Designing a minibinder against EF-hand calcium binding domain 2

The target is EF-hand calcium binding domain 2 from the fish group Percomorphaceae, possibly one domain of a larger protein. Its site is a mostly helical surface of aromatic and aliphatic side chains, interspersed with charged ones.

Target sequence: MAENTSTAVSDVHKKIKAAFEAFDYQSNSTVDVREIGTIVYSLGCFPSRTELHDFLTEVGEDHTGCVHLDRFLPAMTEVLMENRFPPVSEVTLLQAFEVLDKEKKGYLESEELTKYLTQEASNKIKQKNNK

Starting binder, 94 residues: SVLSILRTLANIFEKKPEVERAEIINENDEEPEDEEDVTRAALIFYFKDGSRLTARLSYSAGSRPPYSMEFEANSPAGFRLLYQILQFLRDLAQ

Predicted starting complex, target first:
């Protein structure tokens, strides 16, 4: 039981390093701060926009807009060990799929309307407000 | 339906600048005559850098939840798009 905790931390560190290194294009243990949300997601975490902002503030970026592994690793380890940012739930995905399937039914009577809607895709927020 | 969900996602996200094209592949063991009877399909986004993102959607009326979606991303472009897709789905679900 106690040995599994030490092994879990070591395994978590390996996963974090691997995910970070996939975005470290200069191979200098840094990533562009704009990639951090994607890296956090790749590790199974799905923070809110506010939670991600607070995490970025905690980790910090240098004057070139880069985040350093030395700062990212301990902060991200804490996130994973505490399950701070749980992944998107299956209930959430089911609800989204039901909305998408409902929208298709509303527009499937005309394929031209479906094409038109997707070309105007940036305005989908209206559907959300009607609920 | 599996195909209607994937077509909607494809139509929205294939317009992203990093995406070269998207396609949907029926993955049923035997292709059903009626599209509404398709219960497994994959949506594949091909990126300009040569990588891809695959999203597989399955439906089983006897399962809870009845939908199962799996993602396969192996590149930064794939993870970026997947993150955008999940943010969209979360916003839609509120």
């Amino acid at each position: 039981m106690a040995e599994n905790t030490s092994t879990a931390v070591s395994d978590v560190h390996k996963k974090i390093k691997a995910a970070f290194e996939a975005f470290d294009y200069q191979s200098n243990s840094t990533v562009d701060v704009r990639e951090i949300g994607t890296i956090v997601y790749s590790l199974g975490c799905f923070p809110s926009r506010t939670e991600l902002h607070d995490f970025l503030t905690e980790v910090g970026e240098d004057h070139t807009g880069c985040v350093h592994l030395d700062r990212f690793l301990p902060a991200m380890t804490e996130v994973l060990m505490e399950n701070r940012f749980p992944p998107v739930s299956e209930v959430t995905l089911l609800q989204a799929f039901e909305v998408l399937d409902k929208e298709k039914k509303g527009y499937l009577e005309s394929e031209e309307l479906t094409k038109y809607l997707t070309q105007e895709a940036s305005n989908k927020i209206k559907q959300k407000n009607n609920k | 339906s599996v195909l209607s969900i994937l077509r909607t996602l494809a139509n929205i996200f294939e317009k992203k600048p990093e995406v070269e094209r998207a396609e949907i592949i029926n993955e049923n063991d035997e292709e059903p005559e009626d599209e509404e009877d398709v219960t497994r399909a994959a949506l594949i986004f091909y990126f300009k850098d040569g990588s891809r993102l695959t999203a597989r959607l399955s439906y089983s009326a006897g399962s809870r939840p009845p939908y199962s979606m799996e993602f396969e991303a192996n590149s930064p472009a794939g993870f970026r798009l997947l993150y955008q897709i999940l943010q969209f789905l979360r916003d839609l679900a509120q």

The binder's second helix supplies most of the interface, running from target F23, Y25 and E35, past Y41 and F46, to A96 and L100. Its first helix meets target F97, L100 and D101, and its sheet also rests against F97.

All structures and binding effects here, however plausible, are computed rather than measured. Each variant is made from and compared with the baseline, the best design so far. Substitutions always refer to the binder.

The N11→D + A77→P + L82→E variant's predicted affinity sinks far below the baseline. Binder L82 rests against target Y41, while N11 and A77 have no steady partner. The variant cannot be placed reliably, so its contacts are unknown. Proline may disturb the second helix, but the substitutions cannot be judged separately.

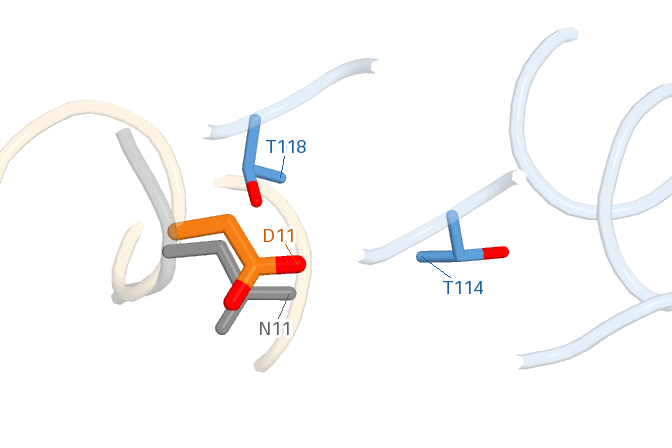
N11→D laid onto the baseline pose near target T114 and T118, with the old side chain gray, the new one orange and target residues blue. In every panel, a dashed line is a polar contact in that particular model; the text counts only contacts that most of the models share.

The computed effect of L82→M + Y83→D + F88→P on binding is severely detrimental. Binder Y83 covers target G37, Y41 and F46, with L82 also on Y41 and F88 on target L100. No dependable complex emerges afterward, plausibly because aspartate replaces a broad ring with a charge and proline interrupts the helix's backbone hydrogen bonds.

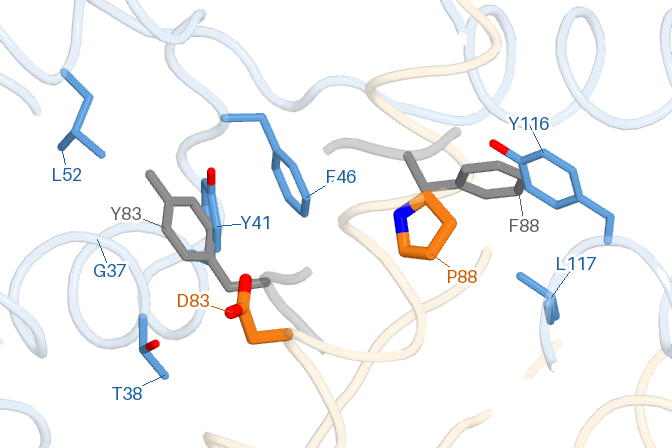
Y83→D + F88→P with target G37, T38, Y41, F46, L52, Y116 and L117.

With L9→R + R80→Y + L86→I, modelled affinity falls steeply. In the baseline, binder L9 touches target L100, R80 pairs with target E35 and hydrogen-bonds to Y25, and L86 sits against target Y41, F46 and V88. The new arrangement is uncertain, but adding charge to a nonpolar contact and removing a salt bridge could both hurt.

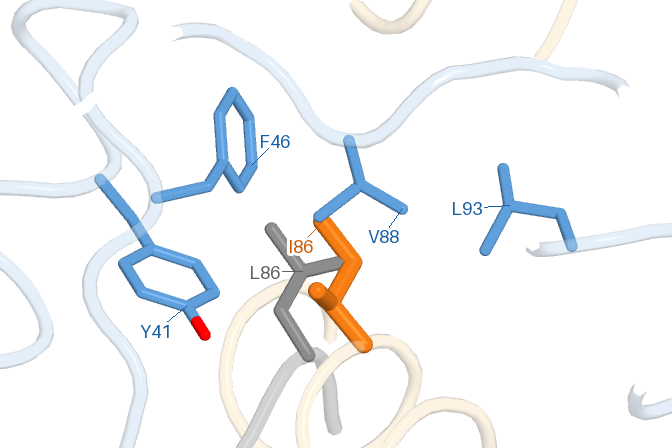
L86→I with target Y41, F46, V88 and L93.

For D34→S + S63→K + E70→S, the prediction is that binding is about flat. These loop and strand positions make no steady target contact before or after, which probably explains their tolerance. Binder P65 picks up target L94, but the baseline is kept.

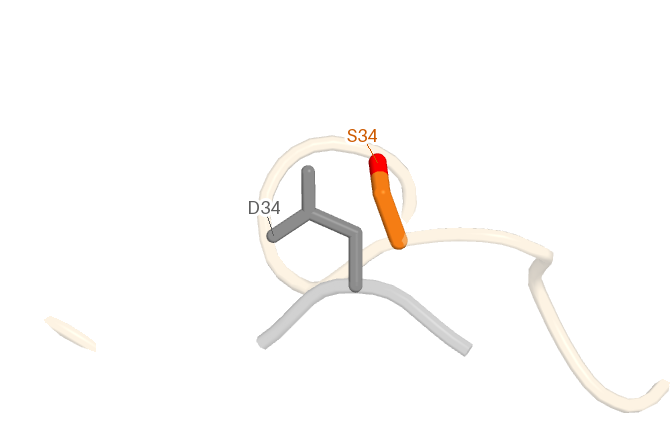
D34→S, with no target residue close enough to draw.

For the N11→R + K15→N + P76→L variant, expected affinity falls relative to the baseline. Binder positions 11 and 15 stay out of steady contact. P76 touches target F23 and Y25, whereas leucine keeps only F23. Elsewhere, binder Y67 and R90 gain hydrogen bonds, but F79 loses target S42 and L86 loses target V88, suggesting a less snugly seated helix.

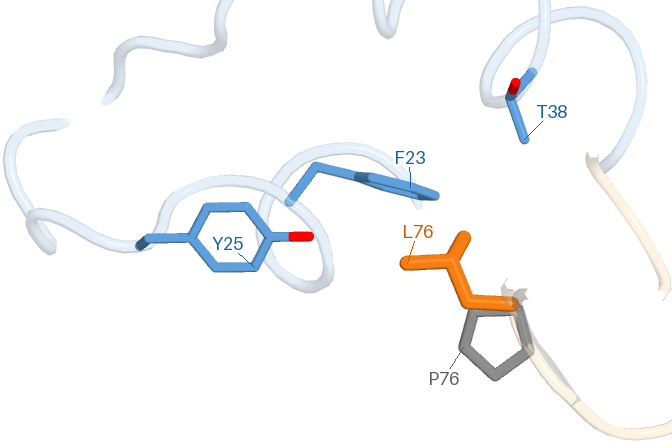
P76→L with target F23, Y25 and T38, the old binder laid onto the new pose.

The I5→F + L57→F + R80→Y variant's predicted affinity drops below the baseline. Binder I5 and L57 both lean on target F97, so enlarging them together may crowd it. Tyrosine also cannot reproduce binder R80's salt bridge to target E35. Without a trustworthy placement, both explanations remain inferences.

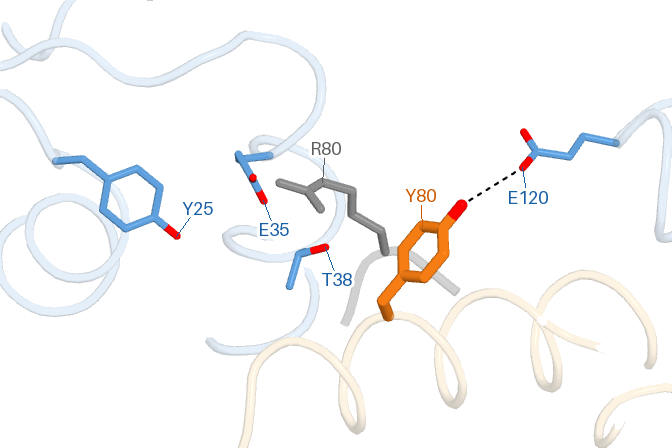
R80→Y with target Y25, E35, T38 and E120.

The modelled effect of I5→V + L86→F + F88→L on binding is detrimental. These substitutions resize the side chains facing target F97, the Y41 and F46 patch, and L100, respectively. All stay hydrophobic, so shape may be the issue, but the complex is too uncertain to single one out.

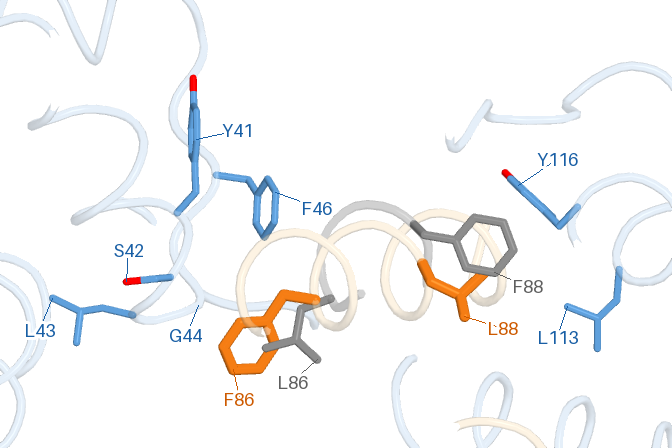
L86→F + F88→L with target Y41, S42, L43, G44, F46, L113 and Y116.

With D34→E + R52→Q + L82→P, computed affinity falls sharply. Of these binder residues, only L82 steadily touches the target, at Y41. The variant finds no reliable position, and a proline distorting the main binding helix is the likeliest cause.

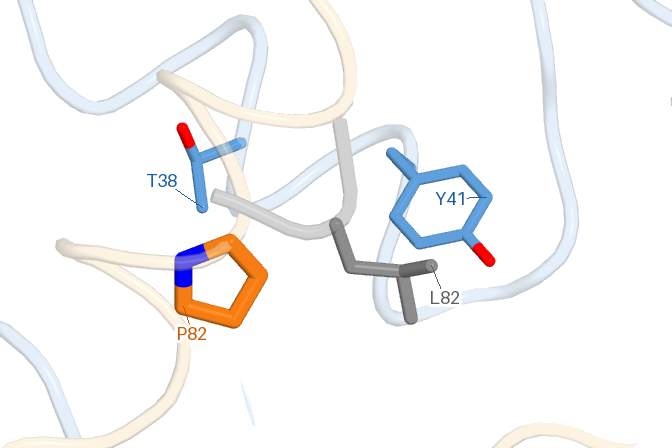
L82→P laid onto the baseline pose, with target T38 and Y41.

For D34→E + A61→P + L82→E, the prediction is that binding is up by a wide margin. Loop positions 34 and 61 still have no steady partner. Binder E82 keeps leucine's packing against target Y41 and adds a hydrogen bond to it. Glutamate suits tyrosine because its methylenes can lie against the ring while its carboxylate accepts a bond from the hydroxyl. That may explain the gain, although the loop substitutions could contribute. It also suggests that the earlier L82→E variant suffered from its companions. All three substitutions enter the baseline.

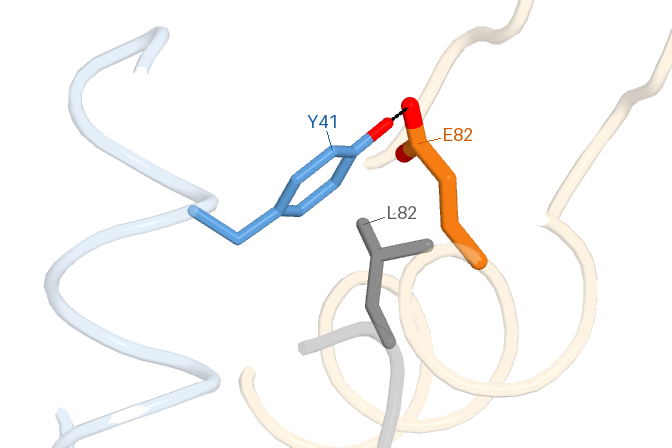
L82→E with target Y41.

For the E82→L + R90→E + L92→G variant, expected affinity falls far below this new baseline. Binder E82 bonds to target Y41, R90 lies on target F46 and bonds to the P47 backbone, and L92 covers target A96, V99 and L100. No credible complex results. Reversing the charge at binder position 90 might ease repulsion from target R49, but any benefit seems outweighed by lost hydrogen bonding and packing.

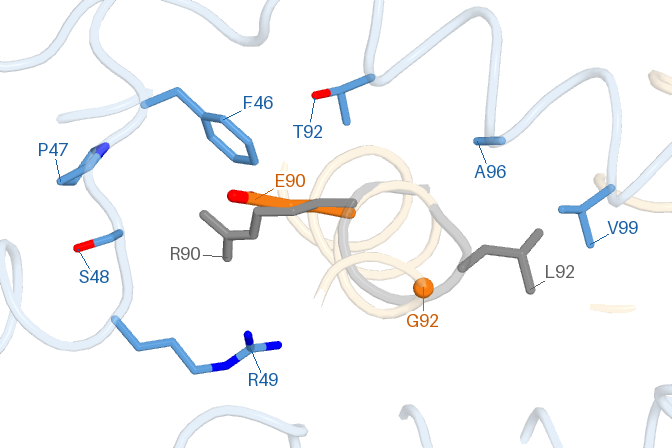
R90→E + L92→G laid onto the baseline pose, with target F46, P47, S48, R49, T92, A96 and V99.

The S4→G + F79→W + A93→D variant's predicted affinity sinks below the baseline. Glycine gives up serine's hydrogen bond to target D101 and its contact with K104. Tryptophan leaves target S42 for A22 and F23, while aspartate keeps alanine's contact with target T92. The lost bond, the relocated ring or the added charge could each be responsible.

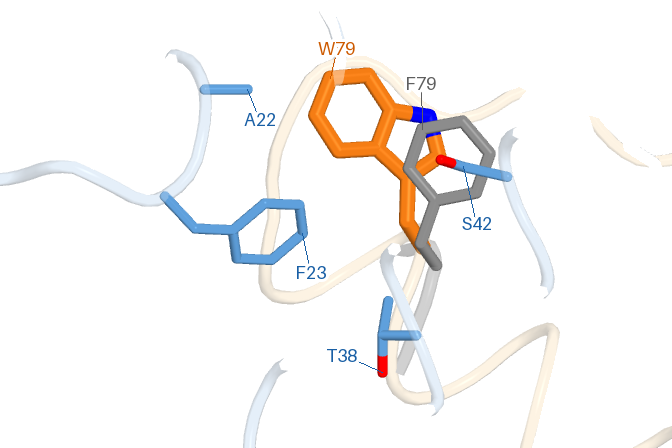
F79→W with target A22, F23, T38 and S42.

The computed effect of L57→M + L86→F + L89→F on binding is favorable. Binder M57 stays on target F97. F86 retains target Y41, F46 and V88 and reaches L93, while F89 retains target L93, A96 and F97 and reaches L100. The larger rings plausibly fill this hydrophobic surface better, though none of the substitutions is tested alone, and L86→F fared poorly in different company. All three are carried into the baseline.

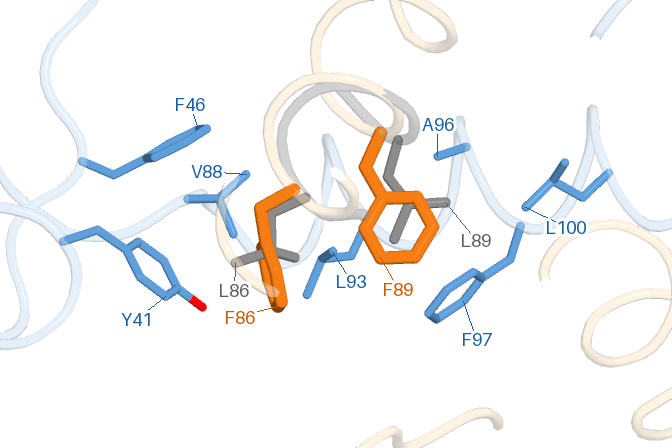
L89→F + L86→F with target Y41, F46, V88, L93, A96, F97 and L100.

With L9→S + E82→L + R90→I, modelled affinity falls steeply. Serine only grazes target L100, and leucine at 82 loses hold of target Y41. Isoleucine at 90 touches target V88 in place of F46 and the P47 backbone. The binder shifts, as might be expected when several anchors loosen together.

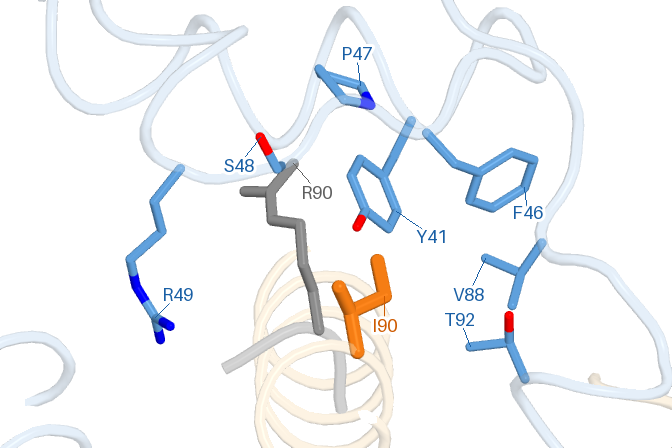
R90→I with target Y41, F46, P47, S48, R49, V88 and T92.

For R80→D + F86→L + F89→Y, the prediction is that binding is far down. Aspartate bonds to target T38 instead of Y25 and E35, and probably sits poorly near that glutamate. Leucine at 86 loses target L93, and target L100 loses contact with binder positions 89, 8 and 9. Tyrosine's hydroxyl may be unwelcome on this nonpolar surface.

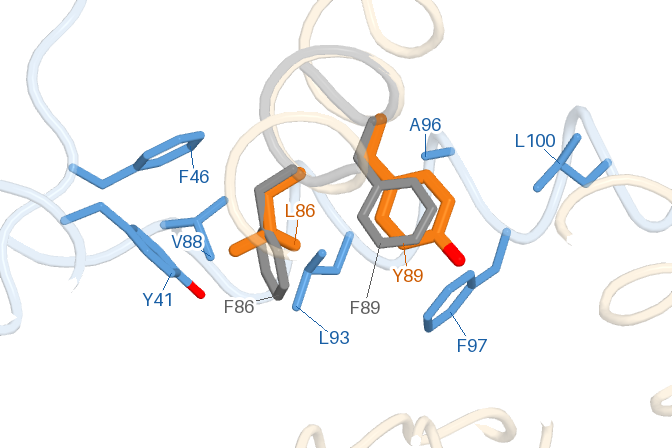
F89→Y + F86→L with target Y41, F46, V88, L93, A96, F97 and L100.

For the F79→L + R80→E + E82→Q variant, expected affinity falls far below the baseline. Leucine keeps target S42 and adds Y41, but an acid at binder position 80 again trades target Y25 and E35 for T38. Glutamine at 82 touches target F46 and makes no bond to Y41. The lost polar pairings seem the likeliest cost.

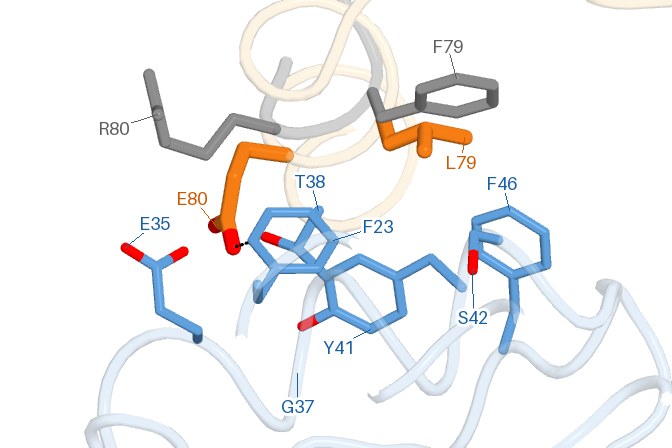
F79→L + R80→E with target F23, E35, G37, T38, Y41, S42 and F46.

The T8→R + F86→L + Q87→M variant's predicted affinity stays roughly level with the baseline, which is retained. Binder position 8 still touches target L100, and 87 still touches target F46. Leucine at 86 gives up target L93, so that extra reach appears dispensable unless the other substitutions compensate.

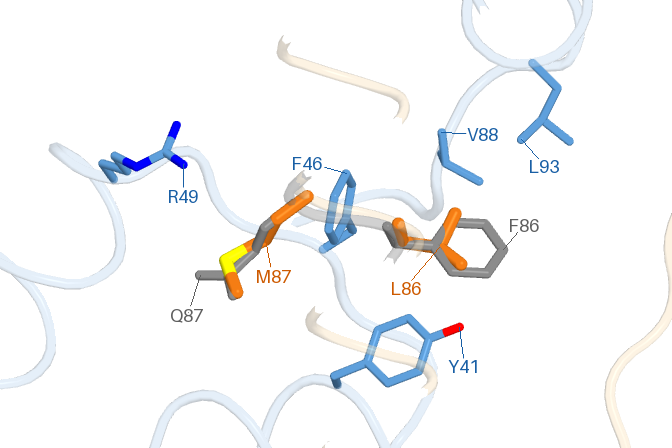
F86→L + Q87→M with target Y41, F46, R49, V88 and L93.

The modelled effect of E82→I + F89→L + D91→N on binding is severely detrimental. Isoleucine touches target S42 instead of bonding to Y41, and leucine falls short of target L100. Asparagine loses aspartate's salt bridge to target R49 and its contact with Y116. The binder shifts to meet target K15, A18 and A19, new contacts that apparently do not repay the losses.

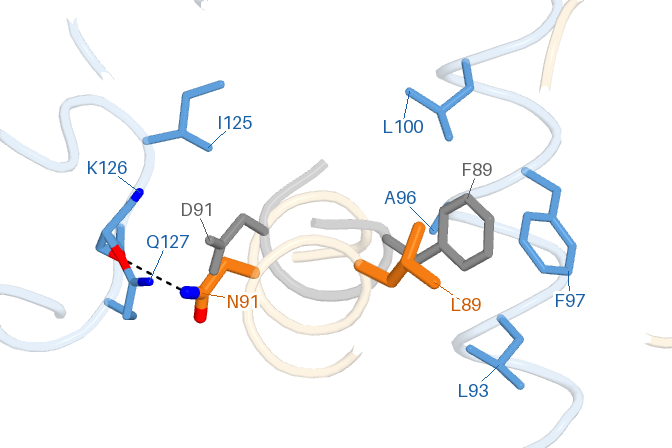
F89→L + D91→N with target L93, A96, F97, L100, I125, K126 and Q127.

With T8→H + P65→H + A93→T, computed affinity stays about where it was. Binder H8 keeps target L100, adds E103 and K104, and bonds to the backbone of L100 and E103. H65 keeps target E90 and L94, while binder T93 extends from target T92 to Q95 and A96. The contacts do not explain the lack of gain, and the baseline stands.

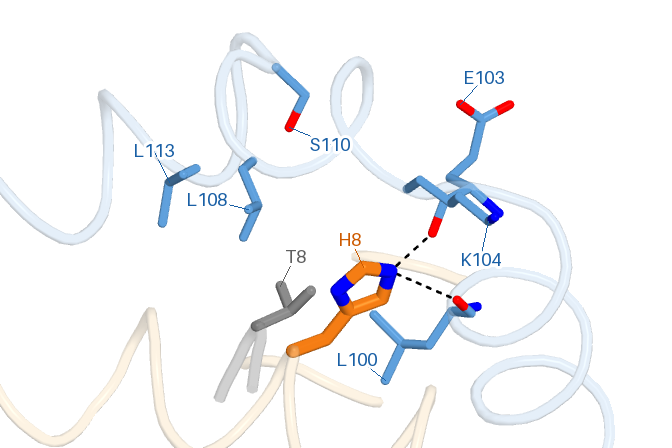
T8→H with target L100, E103, K104, L108, S110 and L113.

The best design overall carries D34→E + L57→M + A61→P + L82→E + L86→F + L89→F. It is predicted to bind far better than the starting binder, with a confidently modelled interface.

Final sequence: SVLSILRTLANIFEKKPEVERAEIINENDEEPEEEEDVTRAALIFYFKDGSRLTARMSYSPGSRPPYSMEFEANSPAGFRLEYQIFQFFRDLAQ

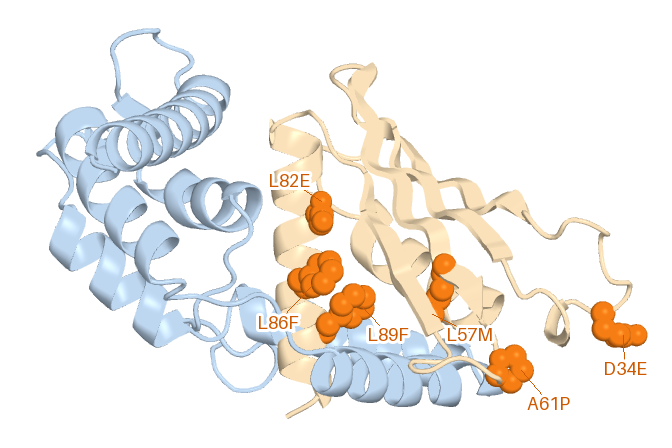
The final complex, with the target pale blue, the binder pale orange and side chains that differ from the start as orange spheres.

The predictions favor an intact second helix with a broad hydrophobic face. Binder Y83 and F86 cover target Y41 and F46, with leucine apparently acceptable at 86, while binder F88, F89 and L92 gather around target L100. Nonpolar side chains at binder positions 5, 9 and 57 complete the packing on target F97 and L100.

Around that face, they favor specific polar partners: glutamate at 82 for target Y41, arginine at 80 for target E35 and Y25, arginine at 90 for the target P47 backbone, aspartate at 91 for target R49, and serine at 4 for target D101. Because substitutions come in groups, each preference is an inference. The predictions argue against new prolines within the second helix, acids at 80, and small or polar replacements in the hydrophobic face, and they do not reliably reward extra contacts at the rim.